Client: The target is 2,3-diphosphoglycerate-dependent phosphoglycerate mutase from Thiothrix.

Target sequence: MANNFTHIGLLQHGAVEAGDVFCGELETPLSKLGWKQLKQAFGRSGADWDAVITSPRMQCAAFAEWFSQKHDLPLVRDERLREIHFGEWEGCTPQEVMATHPEQLAEWWVNPAQVSPPGAEGFGEFRARVLDAWMDLGRAYRGERVLVVTHAGVIRVILAHVLQMSDERLLALNIEYGALTRLRVLRDRSGEWASLLAHGCG

Starting minibinder: GDDLSAILIAVYEAEAKTLLANTDADPMEALRRAYLTFKEFLDIMEKNGASPESLQRHKEVFYKYWKKMLDRKLEIQKENR

Structure prediction before any mutation:
């Protein structure tokens, strides 16, 4: 049976050694808990995929490399799937930012699309590169199932696009460590048709 | 004026206390509502000629309660792991 849908699993990396800091550019290893979270998601059913796509950050790439080798799957690194760069907030906890820039943190919390930390990647640029990668996935993997190992911000942007949500409500989407979001997309000359199939499996 | 500012600050503090006390509510929504109400009242105070002292007092009340809400949200997040 011919199937033109691309099946996409968006996987948030697991908990990291750096803890709960703003982590866009920061490279940090998965913690023991992080590895456990990810292996629990795939321990029994890990062979349902045709390819693995990963953010190049080590918290994503380490699992993606392990998973692709275990299941003999192609692995592609895609720089467009890295998290938004948080600028001066990189490596800071929310409490640390609250201590020095409380109104900026609160405003970001309400609408992360409108407030950028000093030196940060602009949200518009971030959104554009993420959605460019999303569109390429729908074209490149027709009839296939692809696992995408990435970050919370990336998953939020893709979900908001698919569900036609306002960017001001992105943080209403809860993305847990090691959680899997399943989507399907049909992209052809008539346009894009995408569905959220399952969110937060893990 | 500053009579209006005193009323708005008192109303805001009561709202913030209610949001903080409601352990059944989504902590993310509480943080959002606290900030949006803070901004709305700040705008009203500014349009009505509030003194710099009143504006600063409003910010201090906001920071006090918003920080408590943020700390609670992060505590819950750690407990769920």
């Amino acid at each position: 049976m011919a199937n033109n849908f691309t099946h996409i699993g968006l996987l948030q990396h697991g908990a990291v050694e750096a803890g709960d800091v703003f982590c866009g550019e920061l490279e940090t290893p998965l913690s023991k808990l992080g590895w456990k979270q990810l292996k629990q998601a795939f321990g029994r059913s890990g062979a349902d995929w045709d390819a693995v796509i990963t953010s190049p950050r080590m918290q994503c790439a380490a699992f993606a490399e392990w998973f692709s080798q275990k299941h003999d799957l192609p692995l592609v690194r895609d720089e467009r799937l890295r998290e938004i760069h948080f600028g001066e907030w990189e490596g800071c906890t929310p409490q640390e930012v609250m201590a020095t820039h409380p109104e900026q943190l609160a405003e970001w919390w309400v609408n992360p699309a409108q407030v950028s930390p000093p030196g940060a990647e602009g949200f518009g640029e971030f959104r554009a590169r993420v959605l460019d990668a999303w569109m390429d996935l729908g074209r490149a993997y027709r009839g296939e199932r692809v696992l995408v190992v990435t970050h919370a911000g990336v998953i939020r942007v893709i979900l908001a696009h698919v569900l036609q949500m306002s960017d001001e409500r992105l943080l209403a989407l809860n993305i847990e460590y090691g959680a899997l979001t399943r989507l399907r997309v049909l992209r052809d000359r008539s346009g894009e048709w995408a569905s959220l199939l399952a969110h937060g499996c893990g | 004026g500053d009579d209006l500012s005193a009323i708005l600050i008192a109303v805001y503090e009561a709202e913030a206390k209610t949001l903080l006390a409601n352990t059944d509510a989504d902590p993310m929504e509480a943080l959002r509502r606290a900030y949006l109400t803070f901004k709305e009242f700040l705008d009203i105070m500014e349009k009505n000629g509030a003194s710099p002292e009143s504006l600063q007092r409003h910010k201090e009340v906001f920071y006090k309660y918003w920080k408590k809400m943020l700390d609670r949200k992060l505590e819950i997040q750690k407990e769920n792991r």

Consultant: Every structure here, and every gain, loss or tie in binding, is a computed estimate rather than a measurement.

Client: Is binding preserved with the binder swaps L31V and K73R?

Consultant: No, predicted binding falls sharply. L31 on helix 2 and K73 on helix 3 both rest against the target's W109, and the variant has no reliable bound pose. A shorter valine or a bulkier charged tip may fit that ring poorly.

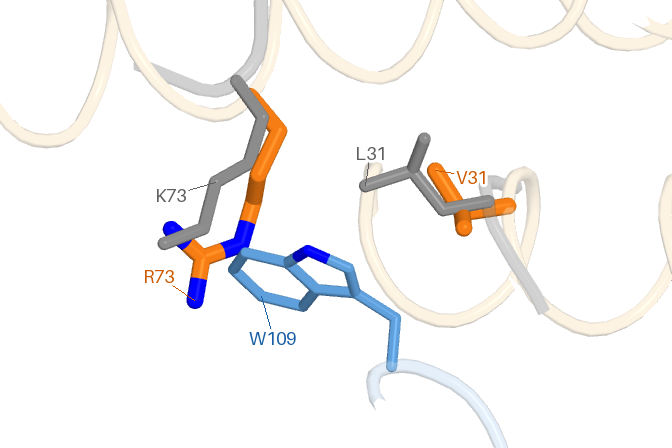
L31V and K73R, with old side chains gray, new ones orange and target W109 blue. Throughout, dashed lines are the polar contacts of just the one model drawn; the text goes by what most predictions agree on, which may be fewer bonds.

Client: W66F with Q77Y: keep or toss?

Consultant: Toss; predicted binding worsens. W66 on helix 3 spans target M98, L105, A106 and W109, while the smaller phenylalanine reaches only M98 and A106. Position 77 makes no lasting contact either way. Binder R32 also loses target V110, and binder R81 its salt bridge to target D20.

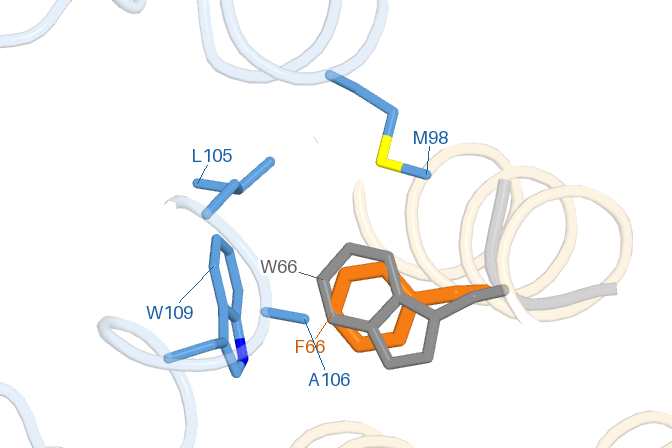
W66F beside target M98, L105, A106 and W109.

Client: Claim: W66F with K67A beats the best design so far. Agree or disagree?

Consultant: Disagree; it's predicted to be about equal, so the starting design stays. F66 again loses target L105 and W109, while A67 touches target M98 as the lysine does. Perhaps alanine offsets a cost of the smaller ring, or Q77Y causes the previous drop.

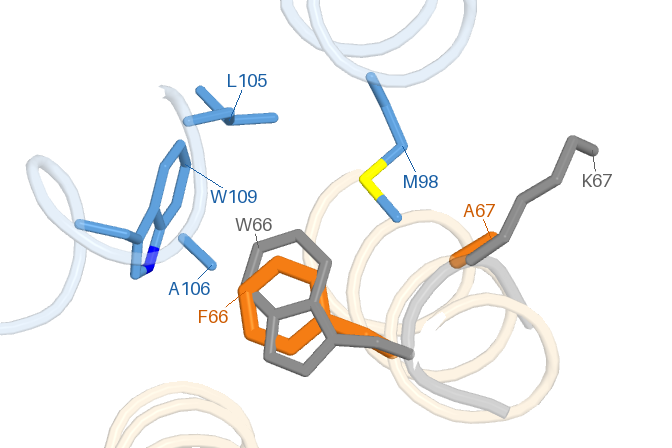
W66F and K67A beside target M98, L105, A106 and W109.

Client: Does binding survive F62E with L70R?

Consultant: No, it's predicted to drop steeply. On helix 3, F62 meets target A106, and L70 lies against target P94, M98 and W109. The variant cannot be placed with confidence, plausibly because both swaps put charge against nonpolar surface.

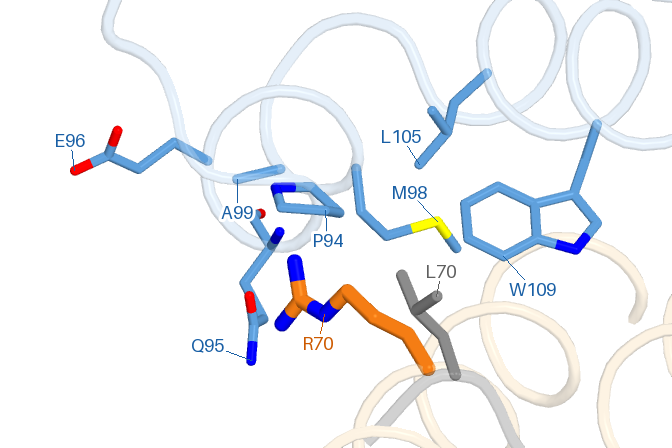
L70R, overlaid on the earlier pose, near target P94, M98 and W109.

Client: Keep or toss L31F with Y35K?

Consultant: Toss; modelled binding is far worse. Y35 on helix 2 covers target A106, E107 and V110, and L31 touches target W109. No dependable pose remains. Lysine lacks tyrosine's flat packing face, and phenylalanine may crowd W109, but the effects can't be separated.

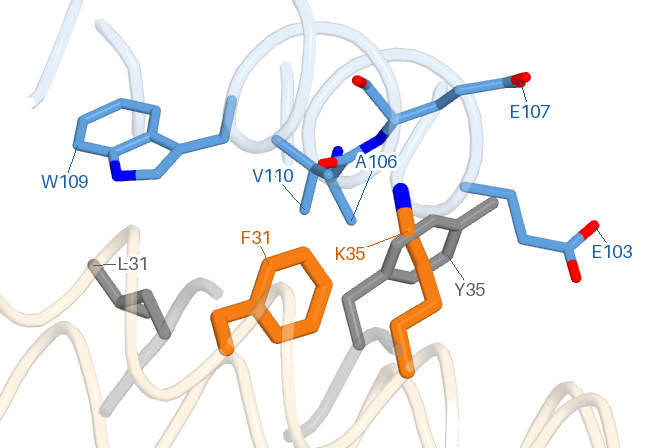
L31F and Y35K, overlaid on the earlier pose, near target A106, E107, W109 and V110.

Client: Claim: E29W with K59V makes a better binder. Agree?

Consultant: Disagree; it's expected to bind far worse. E29 on helix 2 forms a salt bridge with target R169, and K59 on helix 3 grazes target E103. Both swaps remove a complementary charge, which may explain why the variant's placement is uncertain.

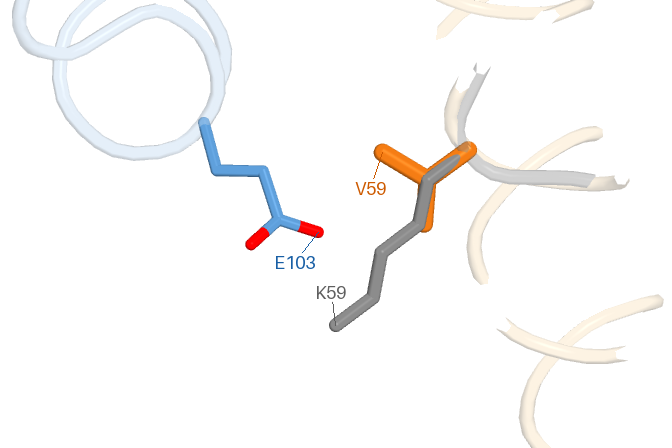
K59V, overlaid on the earlier pose, near target E103.

Client: Is binding preserved with F41D and Y63K?

Consultant: Preserved and improved, by prediction, so both carry forward. Y63 on helix 3 contacts target P102 and E103, whereas K63 keeps only P102. Lysine may suit the acidic surroundings, though it forms no salt bridge. Position 41 on helix 2 has no stable target contact either way, so the contacts leave the gain unexplained.

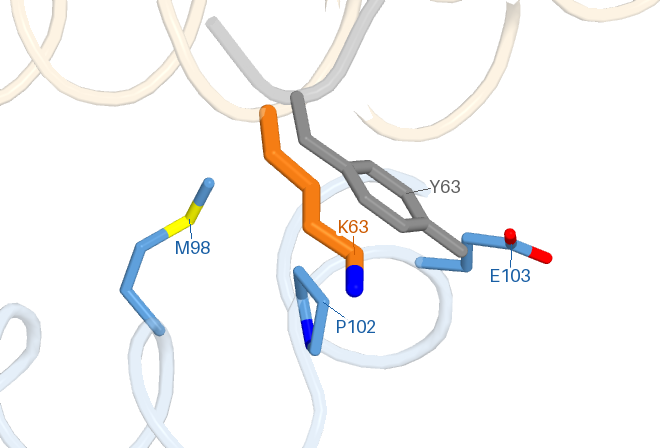
Y63K beside target M98, P102 and E103.

Client: M28I with F38V: keep or toss?

Consultant: Toss; computed binding is much weaker. On helix 2, M28 nestles against target W109 and L171, and F38 against target E103. The variant has no convincing pose. Both replacements are shorter and branch near the backbone, possibly spoiling that fit.

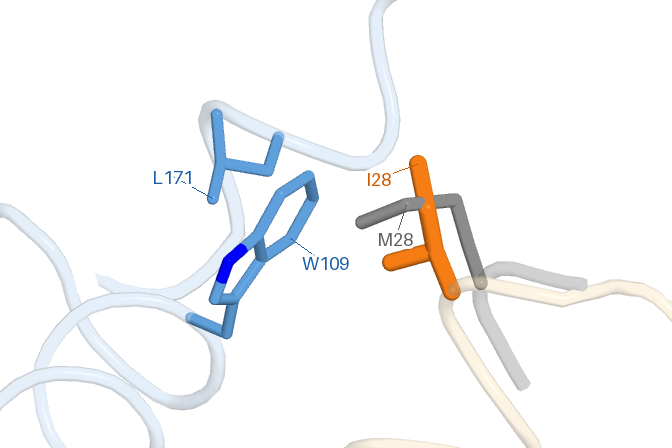
M28I beside target W109 and L171.

Client: Claim: M28I with K78H improves on the best design so far. Agree?

Consultant: Disagree; it's predicted to bind worse. I28 only brushes target W109 and L171, suggesting that methionine's flexible reach matters. On helix 3, H78 also gives up the lysine's faint contact with target D20.

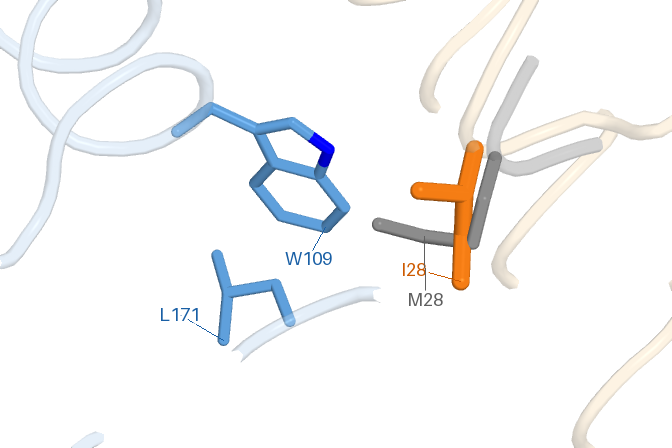
M28I with target residues W109 and L171.

Client: Does binding hold with S5A and K67G?

Consultant: It holds and improves in the prediction, and both swaps stay. Position 5 on helix 1 has no regular target contact, and G67 only skims target M98, which K67 leans on. Binder F62 gains target P102, while binder K63 now touches target A99 and hydrogen-bonds to its backbone. Binder W66 and L74 lose target L105 and Q95, respectively. Removing a side chain may let helix 3 settle differently, though alanine could also stabilize helix 1.

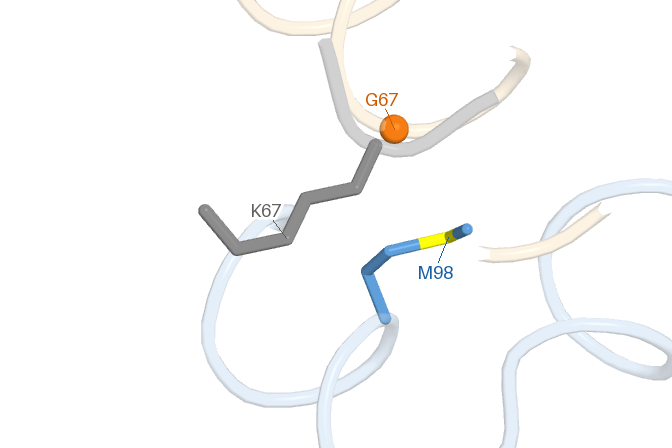
K67G beside target M98.

Client: R32Y with L36Y: keep or toss?

Consultant: Keep both; predicted binding improves. On helix 2, Y32 retains the contacts with target V110 and R169 without holding a positive charge next to that arginine. Y36 reaches V110, which L36 by now doesn't reliably touch. Less repulsion and more packing could each contribute. Binder L74 also gains target W109, while binder L31, F62 and L70 lose their packing against target W109, P102 and P94, respectively.

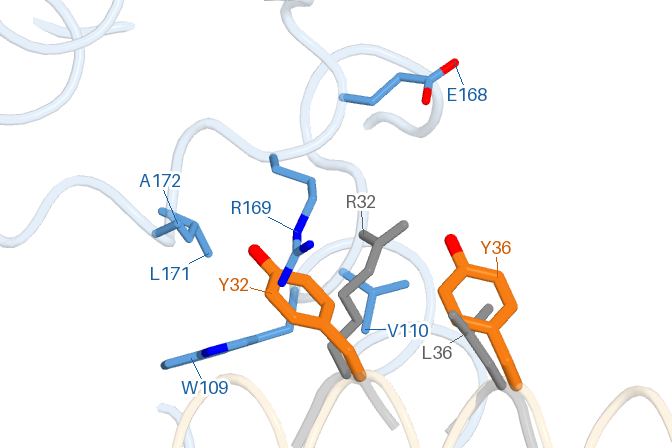
R32Y and L36Y near target V110 and R169.

Client: Claim: adding Y36R and R81Y strengthens binding. Agree?

Consultant: Disagree; modelled binding weakens. R36 loses the tyrosine's contact with target V110. At the binder's tail, Y81 lies against target E176 and Y177 but cannot make R81's salt bridges to target D20 and E176. Either loss could matter.

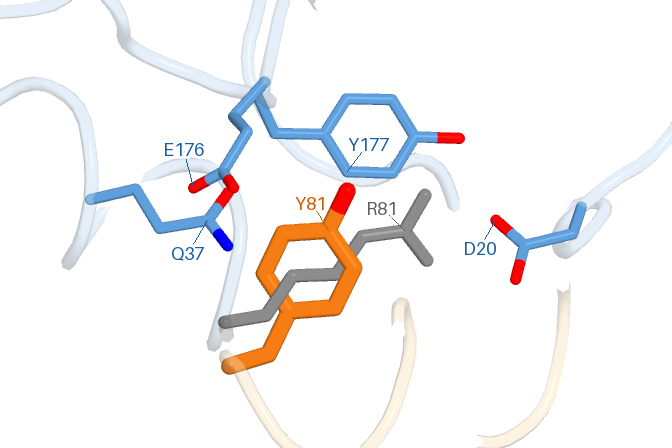
R81Y near target D20, E176 and Y177.

Client: Is binding preserved with M28V and K63W?

Consultant: No, it's predicted to be greatly reduced. V28 touches target A172 in place of W109 and L171. W63 keeps target P102 but loses A99, hydrogen bond included. Binder F38, K59 and F62 all lose their packing against target E103. Binder L31 and W66 regain target W109 and L105, respectively, which apparently doesn't compensate.

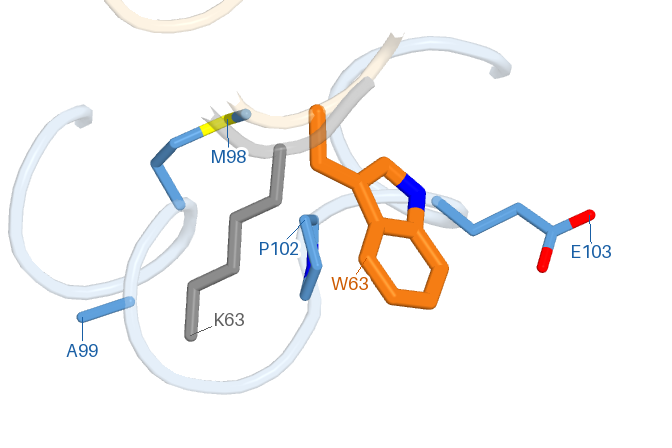
K63W near target A99, P102 and E103.

Client: Keep or toss Y32F with D71E?

Consultant: Toss; expected binding worsens. F32 keeps target V110 and R169 and even adds A172. On helix 3, however, the longer E71 loses D71's hydrogen bond to target Q95, and binder L74 loses target W109. That bond may need aspartate's length, though the missing tyrosine hydroxyl could also count.

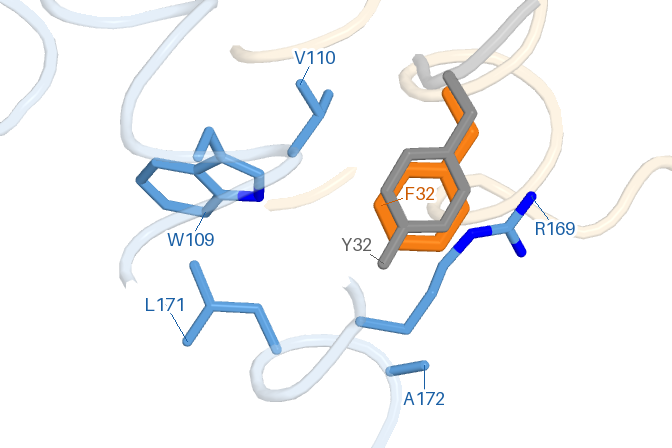
Y32F near target V110, R169 and A172.

Client: Claim: L70Y with Q77H beats the best design so far. Agree?

Consultant: Disagree; predicted binding is far poorer. L70 fits against target M98 and W109, while Q77, further along helix 3, lightly touches target N174 and E176. The variant has no trustworthy pose. Tyrosine may be too bulky for the leucine's space, although Q77H can't be excluded.

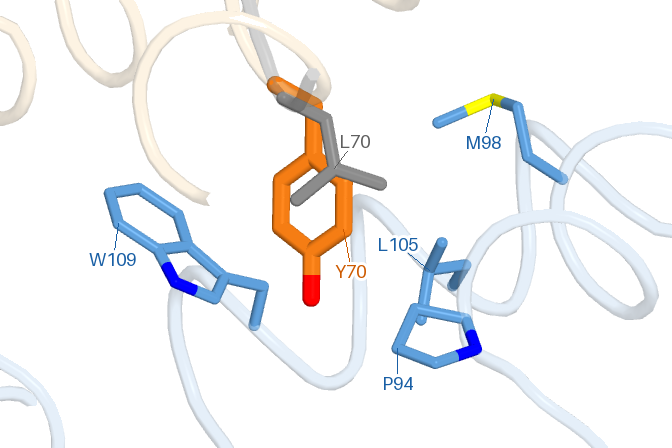
L70Y near target P94, M98, L105 and W109.

Client: Does binding survive L31V with Q77T?

Consultant: No, it falls heavily in the prediction. L31 only grazes target W109 and V110, and V31 grazes just W109. T77 loses the faint contacts with target N174 and E176, and binder E29 loses its salt bridge to target R169. The direct changes seem small for such a drop. Both designs containing L31V fare badly, so leucine may support the binder's own packing.

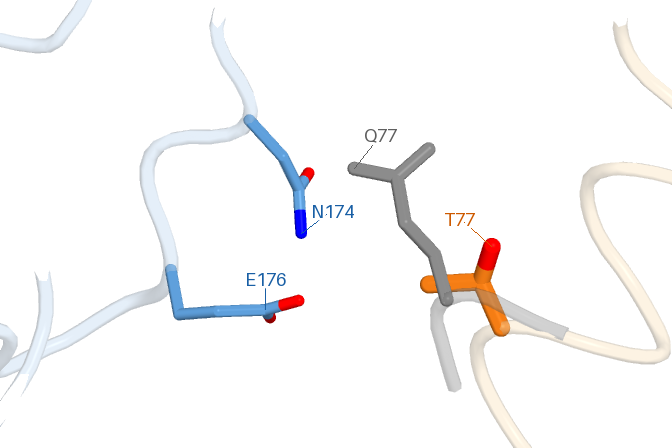
Q77T beside target N174 and E176.

Client: Y35K with W66K: keep or toss?

Consultant: Toss; computed binding is far worse. Y35 covers target A106, E107 and V110, and W66 covers target M98, A106 and W109. With lysines there, no credible pose emerges, probably because flexible, charged chains can't replace two rings on a largely nonpolar surface.

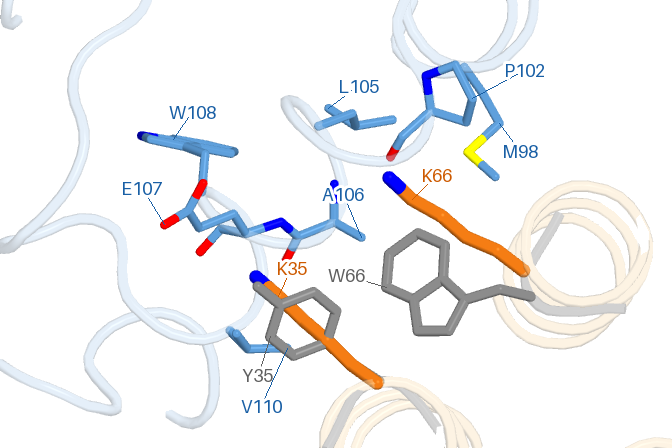
Y35K and W66K, overlaid on the earlier pose, near target M98, A106, E107 and V110.

Client: Which design is best overall?

Consultant: The one carrying S5A, R32Y, L36Y, F41D, Y63K and K67G. It is predicted to bind far better than the start, with a confidently modelled interface.

Its sequence: GDDLAAILIAVYEAEAKTLLANTDADPMEALYRAYYTFKEDLDIMEKNGASPESLQRHKEVFKKYWGKMLDRKLEIQKENR

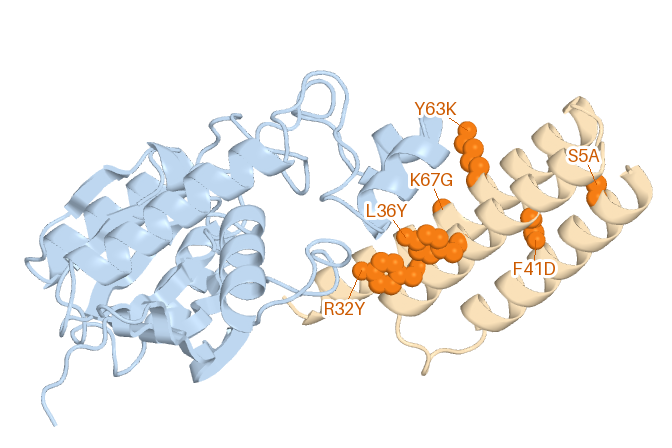
The whole complex, with the target pale blue, the binder pale orange and side chains that differ from the start as orange spheres.

Client: What does this target want from a binder?

Consultant: The predictions favor nonpolar and aromatic side chains on helices 2 and 3, covering target M98, A106, W109, V110 and L171. That means a long, flexible M28, leucines at 31 and 70, tyrosines at 32, 35 and 36, and rings at 62 and 66. A small residue is tolerated at 67.

Around that patch they favor matched polar partners: binder E29 with target R169, K59 with target E103, K63 with the backbone of target A99, D71 with target Q95, and R81 with target D20 and E176.

They disfavor charge in the nonpolar patch, shorter branched residues at binder positions 28 and 31, extra bulk at 70, and lost salt bridges or hydrogen bonds. Because the swaps come in pairs, each single-position preference remains an inference.